User: The target is the polymerase beta nucleotidyltransferase domain-containing protein from Eubacteriales.

Target sequence: MSEQIYSLDEIFAAVLPLLKKYHAERAILFGSYARQEADAASDIDLLVVGGKDFDLTDVLCIAEELHCALGKPVDVYELREINPQSALYDAILAEGVQIA

Starting antibody Fv, numbered sequentially along each chain: VH: EVQLVESGGGLVQPGGSLRLSCAASGFDISKYEMNWVRQAPGKGLEWVGEIEPLLLDSTTHYAESVKGRFTISRDDSKNSLYLQMNSLKTEDTAVYYCARLDEEYSGGNLPKLGLDPWGQGTTVTVSS VL: DIVMTQTPLSLSVTPGQPASISCKSSQSLLGANGINYLNWVLQKPGQSPQRLIYEASNRDSGVPDRFSGSGSGTDFTLKISRVEAEDVGVYYCMQDRDLITFGQGTKLEIK

Advisor: All structures and binding effects here are predictions, not measurements.

User: Heavy-chain Lys31 in CDR-H1 touches target Pro84 and Tyr89, hydrogen-bonds to the Pro84 backbone and forms a salt bridge with Asp90. Heavy-chain Tyr105 in CDR-H3 grazes target Ile82. What happens to binding with Lys31→Met plus Tyr105→Trp?

Advisor: It likely goes down. Met31 keeps the Pro84 and Tyr89 contacts but neither polar bond, Trp105 meets target Leu79 and Arg80, and heavy-chain Tyr32 leaves Pro84. Losing lysine's bonds may be the cost, though either swap could contribute.

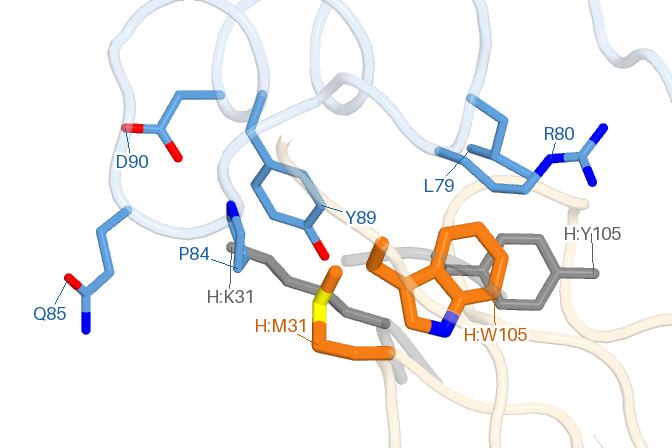
Heavy-chain Lys31→Met and Tyr105→Trp, with old side chains gray, new ones orange, and target residues including Leu79, Arg80, Pro84 and Asp90 blue. The close-ups each come from a single predicted structure, whose polar contacts are dashed; the text goes by what most predictions agree on, which may be fewer bonds.

User: In CDR-H2, heavy-chain Leu55 rests against target Ile28, Tyr89, Ile92 and Leu93, and heavy-chain Leu56 against Arg26 and Val49. What follows from Leu55→Tyr with Leu56→Trp?

Advisor: Decline, and a large one is predicted. This mutant has no reliable bound arrangement, so its contacts are unknown. Two aromatic side chains may be too bulky where the leucines fit.

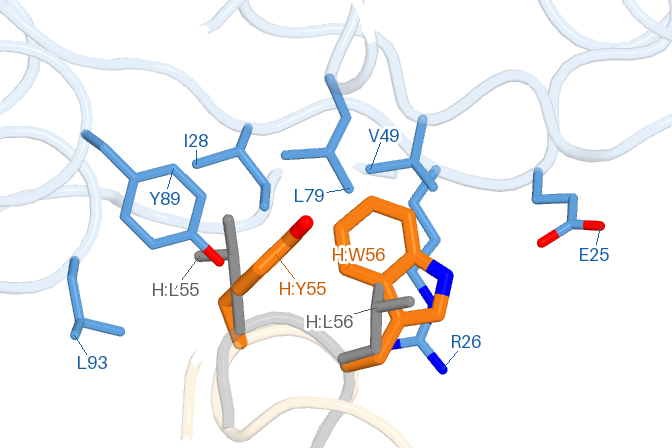
Heavy-chain Leu55→Tyr and Leu56→Trp, laid onto the parent's pose, with target Arg26, Ile28, Val49, Tyr89 and Leu93.

User: Does heavy-chain Lys31→Asp, replacing the partner of target Asp90, strengthen, weaken or preserve binding?

Advisor: Weakens, by this estimate. The mutant's placement is uncertain, but a negative charge here would give up the salt bridge and could repel Asp90.

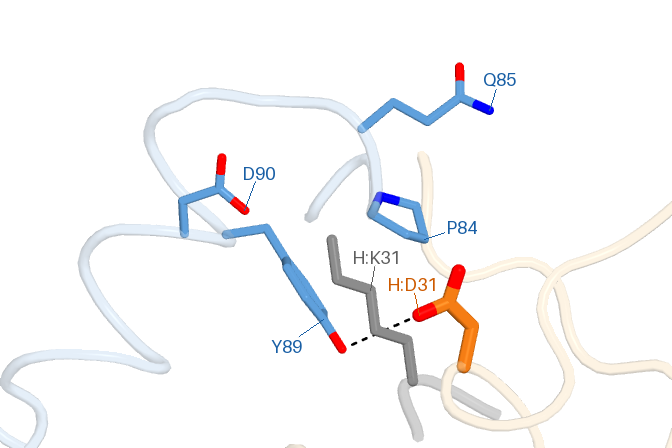
Heavy-chain Lys31→Asp with target Pro84, Gln85, Tyr89 and Asp90.

User: Does heavy-chain Leu55→Ile, on the target's Ile28, Tyr89, Ile92 and Leu93 patch, leave affinity intact?

Advisor: Yes, predicted affinity is about the same. Ile55 trades target Ile28 for Leu79 and keeps the rest, while heavy-chain Tyr32 loses Pro84. The patch seems to accept a similarly sized aliphatic residue. The parent sequence keeps leucine.

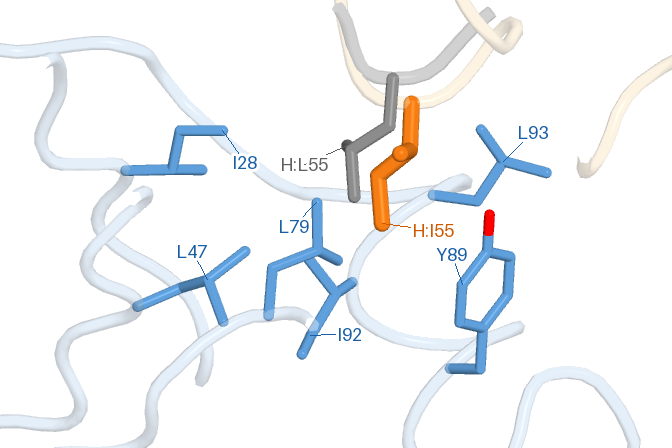
Heavy-chain Leu55→Ile with target Ile28, Leu79, Tyr89, Ile92 and Leu93.

User: Heavy-chain Gly107 in CDR-H3 has no consistent target contact. Light-chain Tyr37 in CDR-L1 lies against target Lys52, hydrogen-bonding to its backbone and to Arg80. What happens to binding with Gly107→Leu plus Tyr37→Asp?

Advisor: It likely goes down, and no dependable complex emerges. Aspartate may be too short to replace tyrosine's contacts, or leucine may restrict a loop that needs glycine's flexibility.

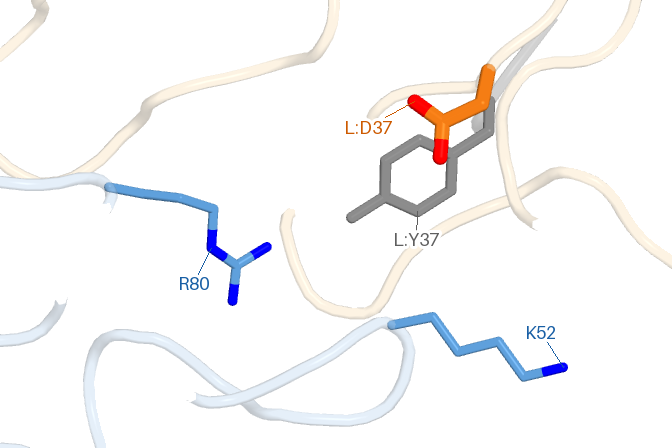
Light-chain Tyr37→Asp with target Lys52 and Arg80.

User: Light-chain Gly31 in CDR-L1 only brushes target Lys52. What verdict describes the effect of Gly31→Asp on binding?

Advisor: Improvement, as predicted, so Asp31 enters the parent sequence. It only skims target Lys52 and Arg80, but light-chain Asn33 now touches target Leu56 and hydrogen-bonds to its backbone. A negative charge probably suits those basic neighbors and may help position the loop.

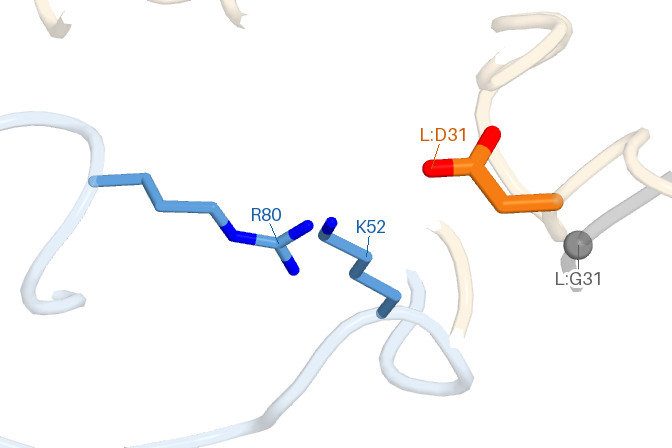
Light-chain Gly31→Asp with target Lys52 and Arg80.

User: Light-chain Asp31 has those faint contacts, and light-chain Arg97 in CDR-L3 forms a salt bridge with target Asp53. What is your estimate for binding with Asp31→Glu plus Arg97→Trp?

Advisor: It weakens greatly, by this estimate. Glu31 pairs with target Arg80, Trp97 lies against Lys52, and heavy-chain Leu55 and Leu110 gain contacts. However, heavy-chain Asp57 loses its salt bridge to target Arg26, and light-chain Asn33 its hydrogen bonds to the target's Phe54 and Leu56 backbone. Those losses may outweigh the gains, though neither swap can be singled out.

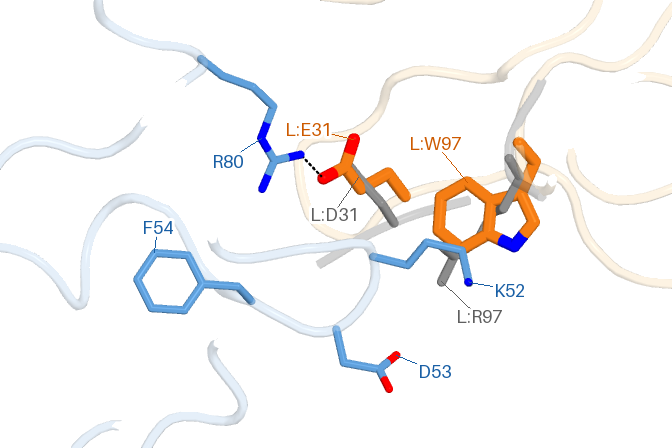
Light-chain Asp31→Glu and Arg97→Trp with target Lys52, Asp53, Phe54 and Arg80.

User: Does light-chain Arg97→Tyr alone, again replacing the partner of target Asp53, leave affinity intact?

Advisor: No, predicted affinity actually increases, and Tyr97 is carried forward. It rests against target Lys52 and makes a backbone hydrogen bond with it. Light-chain Asp31 also settles against Lys52, and light-chain Ala32 bonds to it backbone to backbone. A close fit around this lysine seems worth more than the old salt bridge.

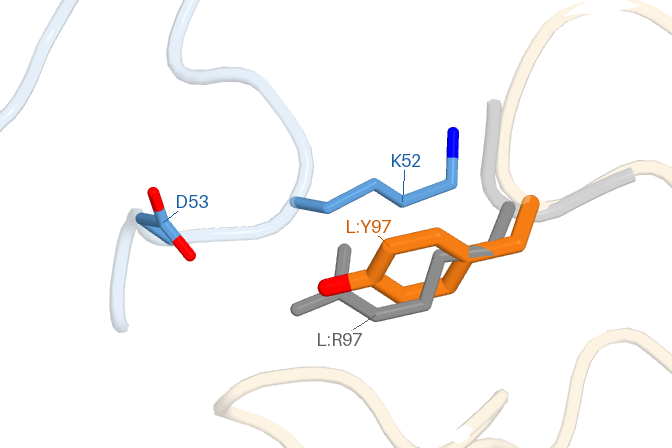
Light-chain Arg97→Tyr with target Lys52 and Asp53.

User: Heavy-chain Tyr32 in CDR-H1 leans on target Pro84. What happens to binding with Tyr32→Lys?

Advisor: It likely stays put. Lys32 finds no lasting contact, suggesting that the tyrosine adds little overall. The parent sequence is unchanged.

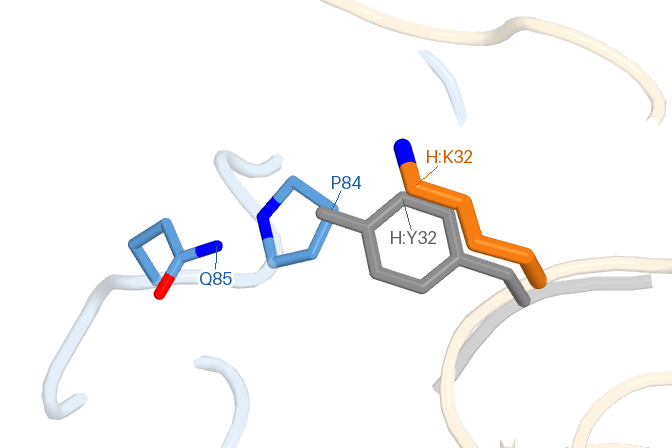
Heavy-chain Tyr32→Lys with target Pro84 and Gln85.

User: Heavy-chain Pro53 in CDR-H2 just reaches target Tyr89. Sum up Pro53→Trp.

Advisor: Decline, predicted to be steep. Trp53 contacts target Leu79 and Tyr89, and heavy-chain Leu110 reaches Arg80, but heavy-chain Asp57 loses its bridge to target Arg26. Replacing a rigid proline with a bulky residue may distort the loop.

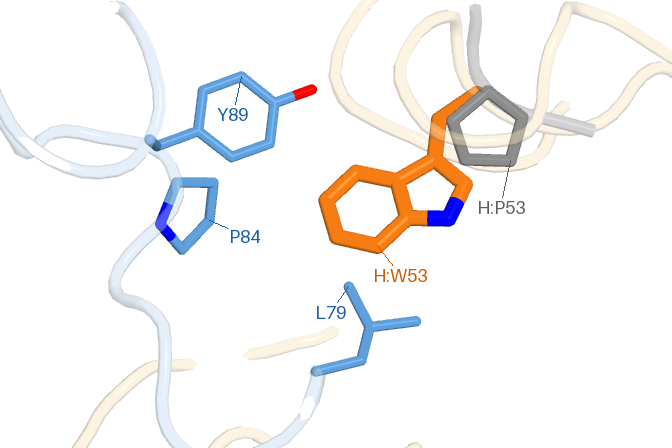
Heavy-chain Pro53→Trp with target Leu79, Pro84 and Tyr89.

User: Light-chain Tyr97 lies against target Lys52 and hydrogen-bonds with it. Does Tyr97→Glu strengthen, weaken or preserve binding?

Advisor: Weakens, by this estimate. Glu97 still touches Lys52 but lacks the hydrogen bond, and light-chain Tyr37 no longer rests on that lysine, although light-chain Ala32 gains target Asp55. Opposite charge apparently cannot replace tyrosine's fit.

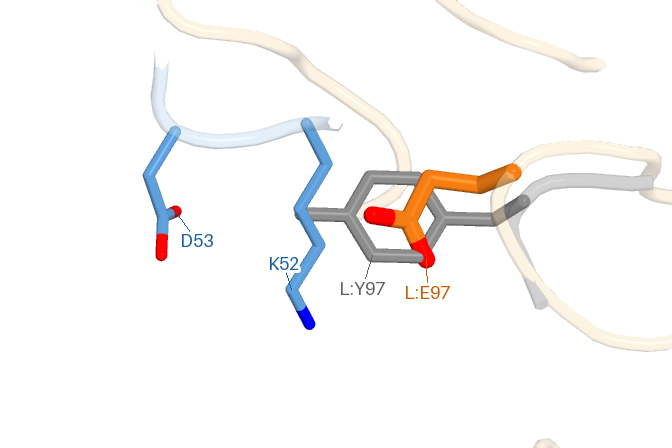
Light-chain Tyr97→Glu with target Lys52 and Asp53.

User: Light-chain Asn33 in CDR-L1 touches target Leu56 and hydrogen-bonds to the backbone there and at Phe54. Does Asn33→Arg leave affinity intact?

Advisor: No, predicted affinity drops sharply. Arg33 still touches Leu56, but loses both hydrogen bonds and sits near target Arg80. The missing bonds and repulsion between positive charges probably both matter.

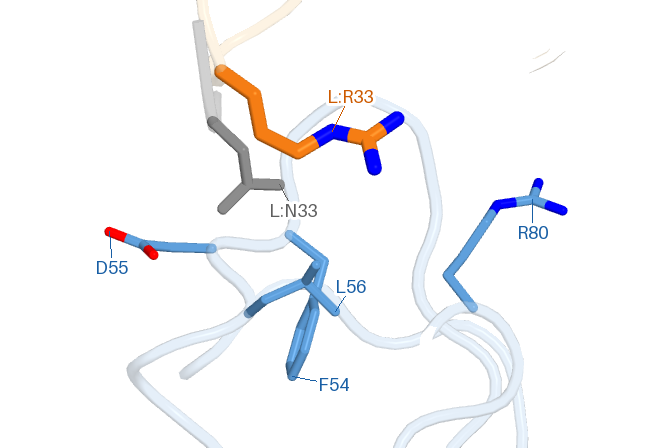
Light-chain Asn33→Arg with target Phe54, Asp55, Leu56 and Arg80.

User: Heavy-chain Leu56 now sits against target Arg26, Val49 and Leu79. What happens to binding with Leu56→Tyr?

Advisor: It likely goes far down. Tyr56 keeps Val49 and Leu79 but not Arg26, which also loses its bridge to heavy-chain Asp57. Heavy-chain Pro111 leaves target Arg80 and light-chain Asp31 leaves Lys52, while heavy-chain Leu55 and Leu110 gain contacts. The ring may fit poorly enough to shift the wider interface.

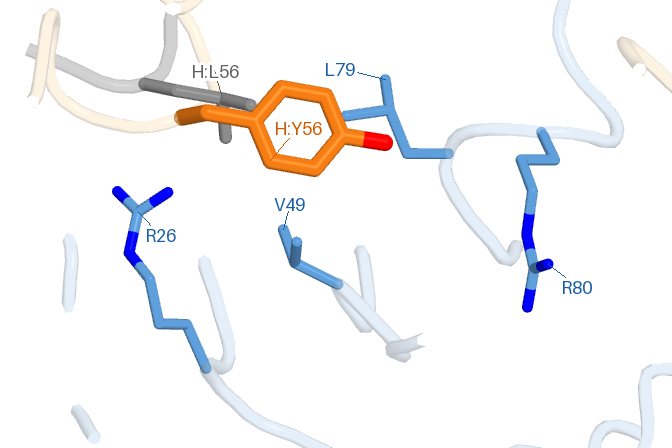
Heavy-chain Leu56→Tyr with target Arg26, Val49, Leu79 and Arg80.

User: Heavy-chain Tyr32 touches target Pro84, while heavy-chain Asp102 in CDR-H3 has no regular target partner. Give me a verdict on Tyr32→Phe with Asp102→Asn.

Advisor: Improvement is the prediction, and both swaps join the parent sequence. Phe32 keeps Pro84, and Asn102 still has no stable contact. Light-chain Asn33 gains target Asp55, while heavy-chain Pro111 loses Arg80. These contacts do not explain the gain or show which swap is responsible.

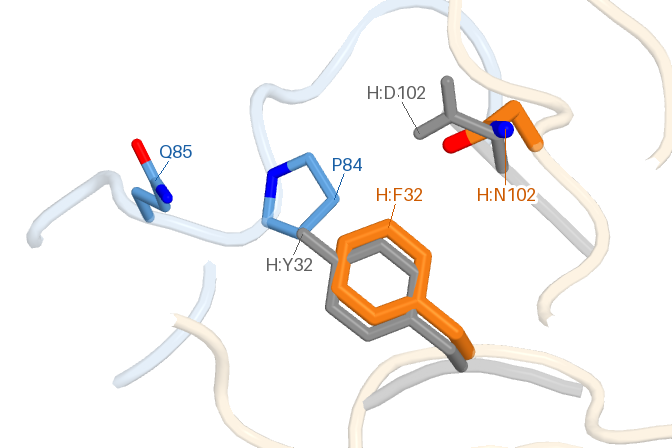
Heavy-chain Tyr32→Phe and Asp102→Asn with target Pro84 and Gln85.

User: Light-chain Asp31 now touches target Lys52 and forms a salt bridge with Arg80. Does Asp31→Glu alone strengthen, weaken or preserve binding?

Advisor: Weakens it greatly, by this estimate. Glu31 keeps Lys52 but loses the bridge. The charge is unchanged, so length is the likely problem. Glu31 does reach Arg80 in the mutant with Trp97, which also fares badly, so the bridge alone seems insufficient.

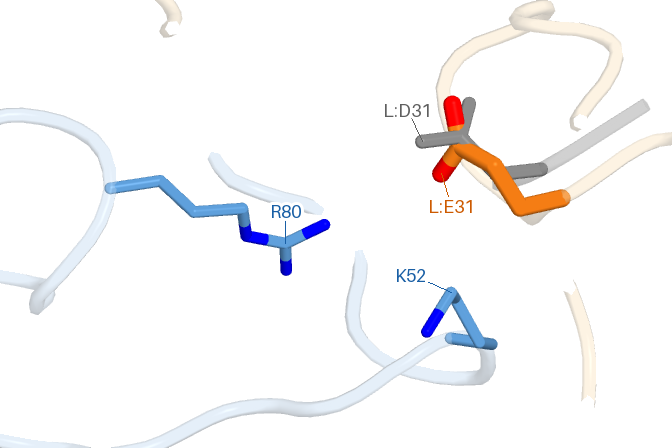
Light-chain Asp31→Glu with target Lys52 and Arg80.

User: Does heavy-chain Leu56→Ala, at the contact with target Arg26, Val49 and Leu79, leave affinity intact?

Advisor: No, predicted affinity drops. Ala56 hardly reaches those residues. Heavy-chain Lys31 and Leu55 gain contacts, but heavy-chain Asp57 loses its bridge to target Arg26, and light-chain Asp31 loses its hold on Lys52 and Arg80. Alanine seems too small for this site, as tyrosine seems too large.

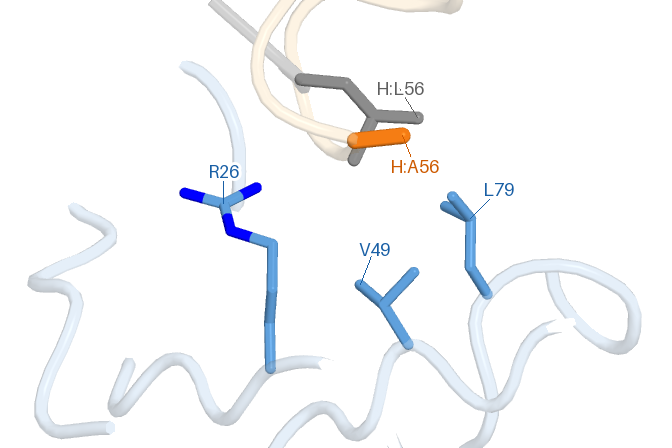
Heavy-chain Leu56→Ala with target Arg26, Val49 and Leu79.

User: Which design comes out best overall?

Advisor: The one combining light-chain Gly31→Asp and Arg97→Tyr with heavy-chain Tyr32→Phe and Asp102→Asn. It is predicted to bind far better than the start, with a confidently modelled interface.

Final sequence: VH: EVQLVESGGGLVQPGGSLRLSCAASGFDISKFEMNWVRQAPGKGLEWVGEIEPLLLDSTTHYAESVKGRFTISRDDSKNSLYLQMNSLKTEDTAVYYCARLNEEYSGGNLPKLGLDPWGQGTTVTVSS VL: DIVMTQTPLSLSVTPGQPASISCKSSQSLLDANGINYLNWVLQKPGQSPQRLIYEASNRDSGVPDRFSGSGSGTDFTLKISRVEAEDVGVYYCMQDYDLITFGQGTKLEIK

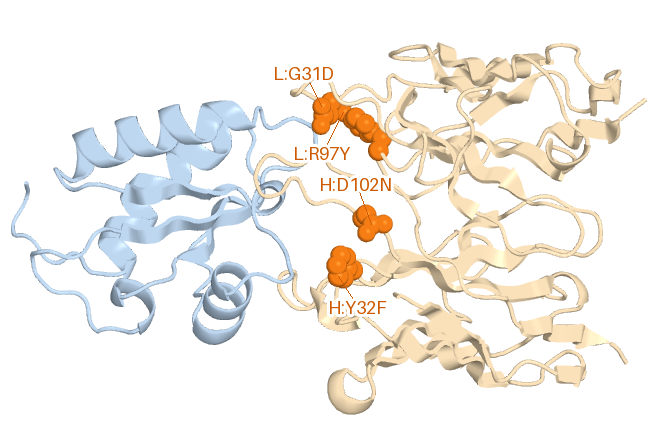
The whole final complex, with the target pale blue, the binder pale orange and side chains that differ from the start as orange spheres.

User: What does this target want from a binder?

Advisor: The predictions favor medium-sized aliphatic side chains on its hydrophobic surface. Heavy-chain Leu54 and Leu55 cover the patch of target Tyr89, Ile92 and Leu93, with isoleucine tolerated at 55, and heavy-chain Leu56 fits against Arg26, Val49 and Leu79. Complementary charges flank them: heavy-chain Lys31 for target Asp90, and heavy-chain Asp57 for target Arg26. Every mutant seen to lose the latter bridge fares worse, although no swap tests Asp57 itself. Heavy-chain Glu104 rests on target Pro84 and heavy-chain Tyr105 on target Leu56 and Arg80, while heavy-chain Phe32 and Asn102 are supported only as a pair.

Around target Lys52 and Arg80, the predictions favor a short acid at light-chain 31, asparagine at light-chain 33 to bond with the target backbone, and tyrosine at light-chain 97 and probably 37.

They disfavor aromatic bulk at heavy-chain 53 or 56, alanine at heavy-chain 56, glutamate at light-chain 31 or 97, and like charges facing target Asp90 or Arg80. Added contacts do not by themselves signal better predicted binding, especially when existing polar bonds are lost along the way.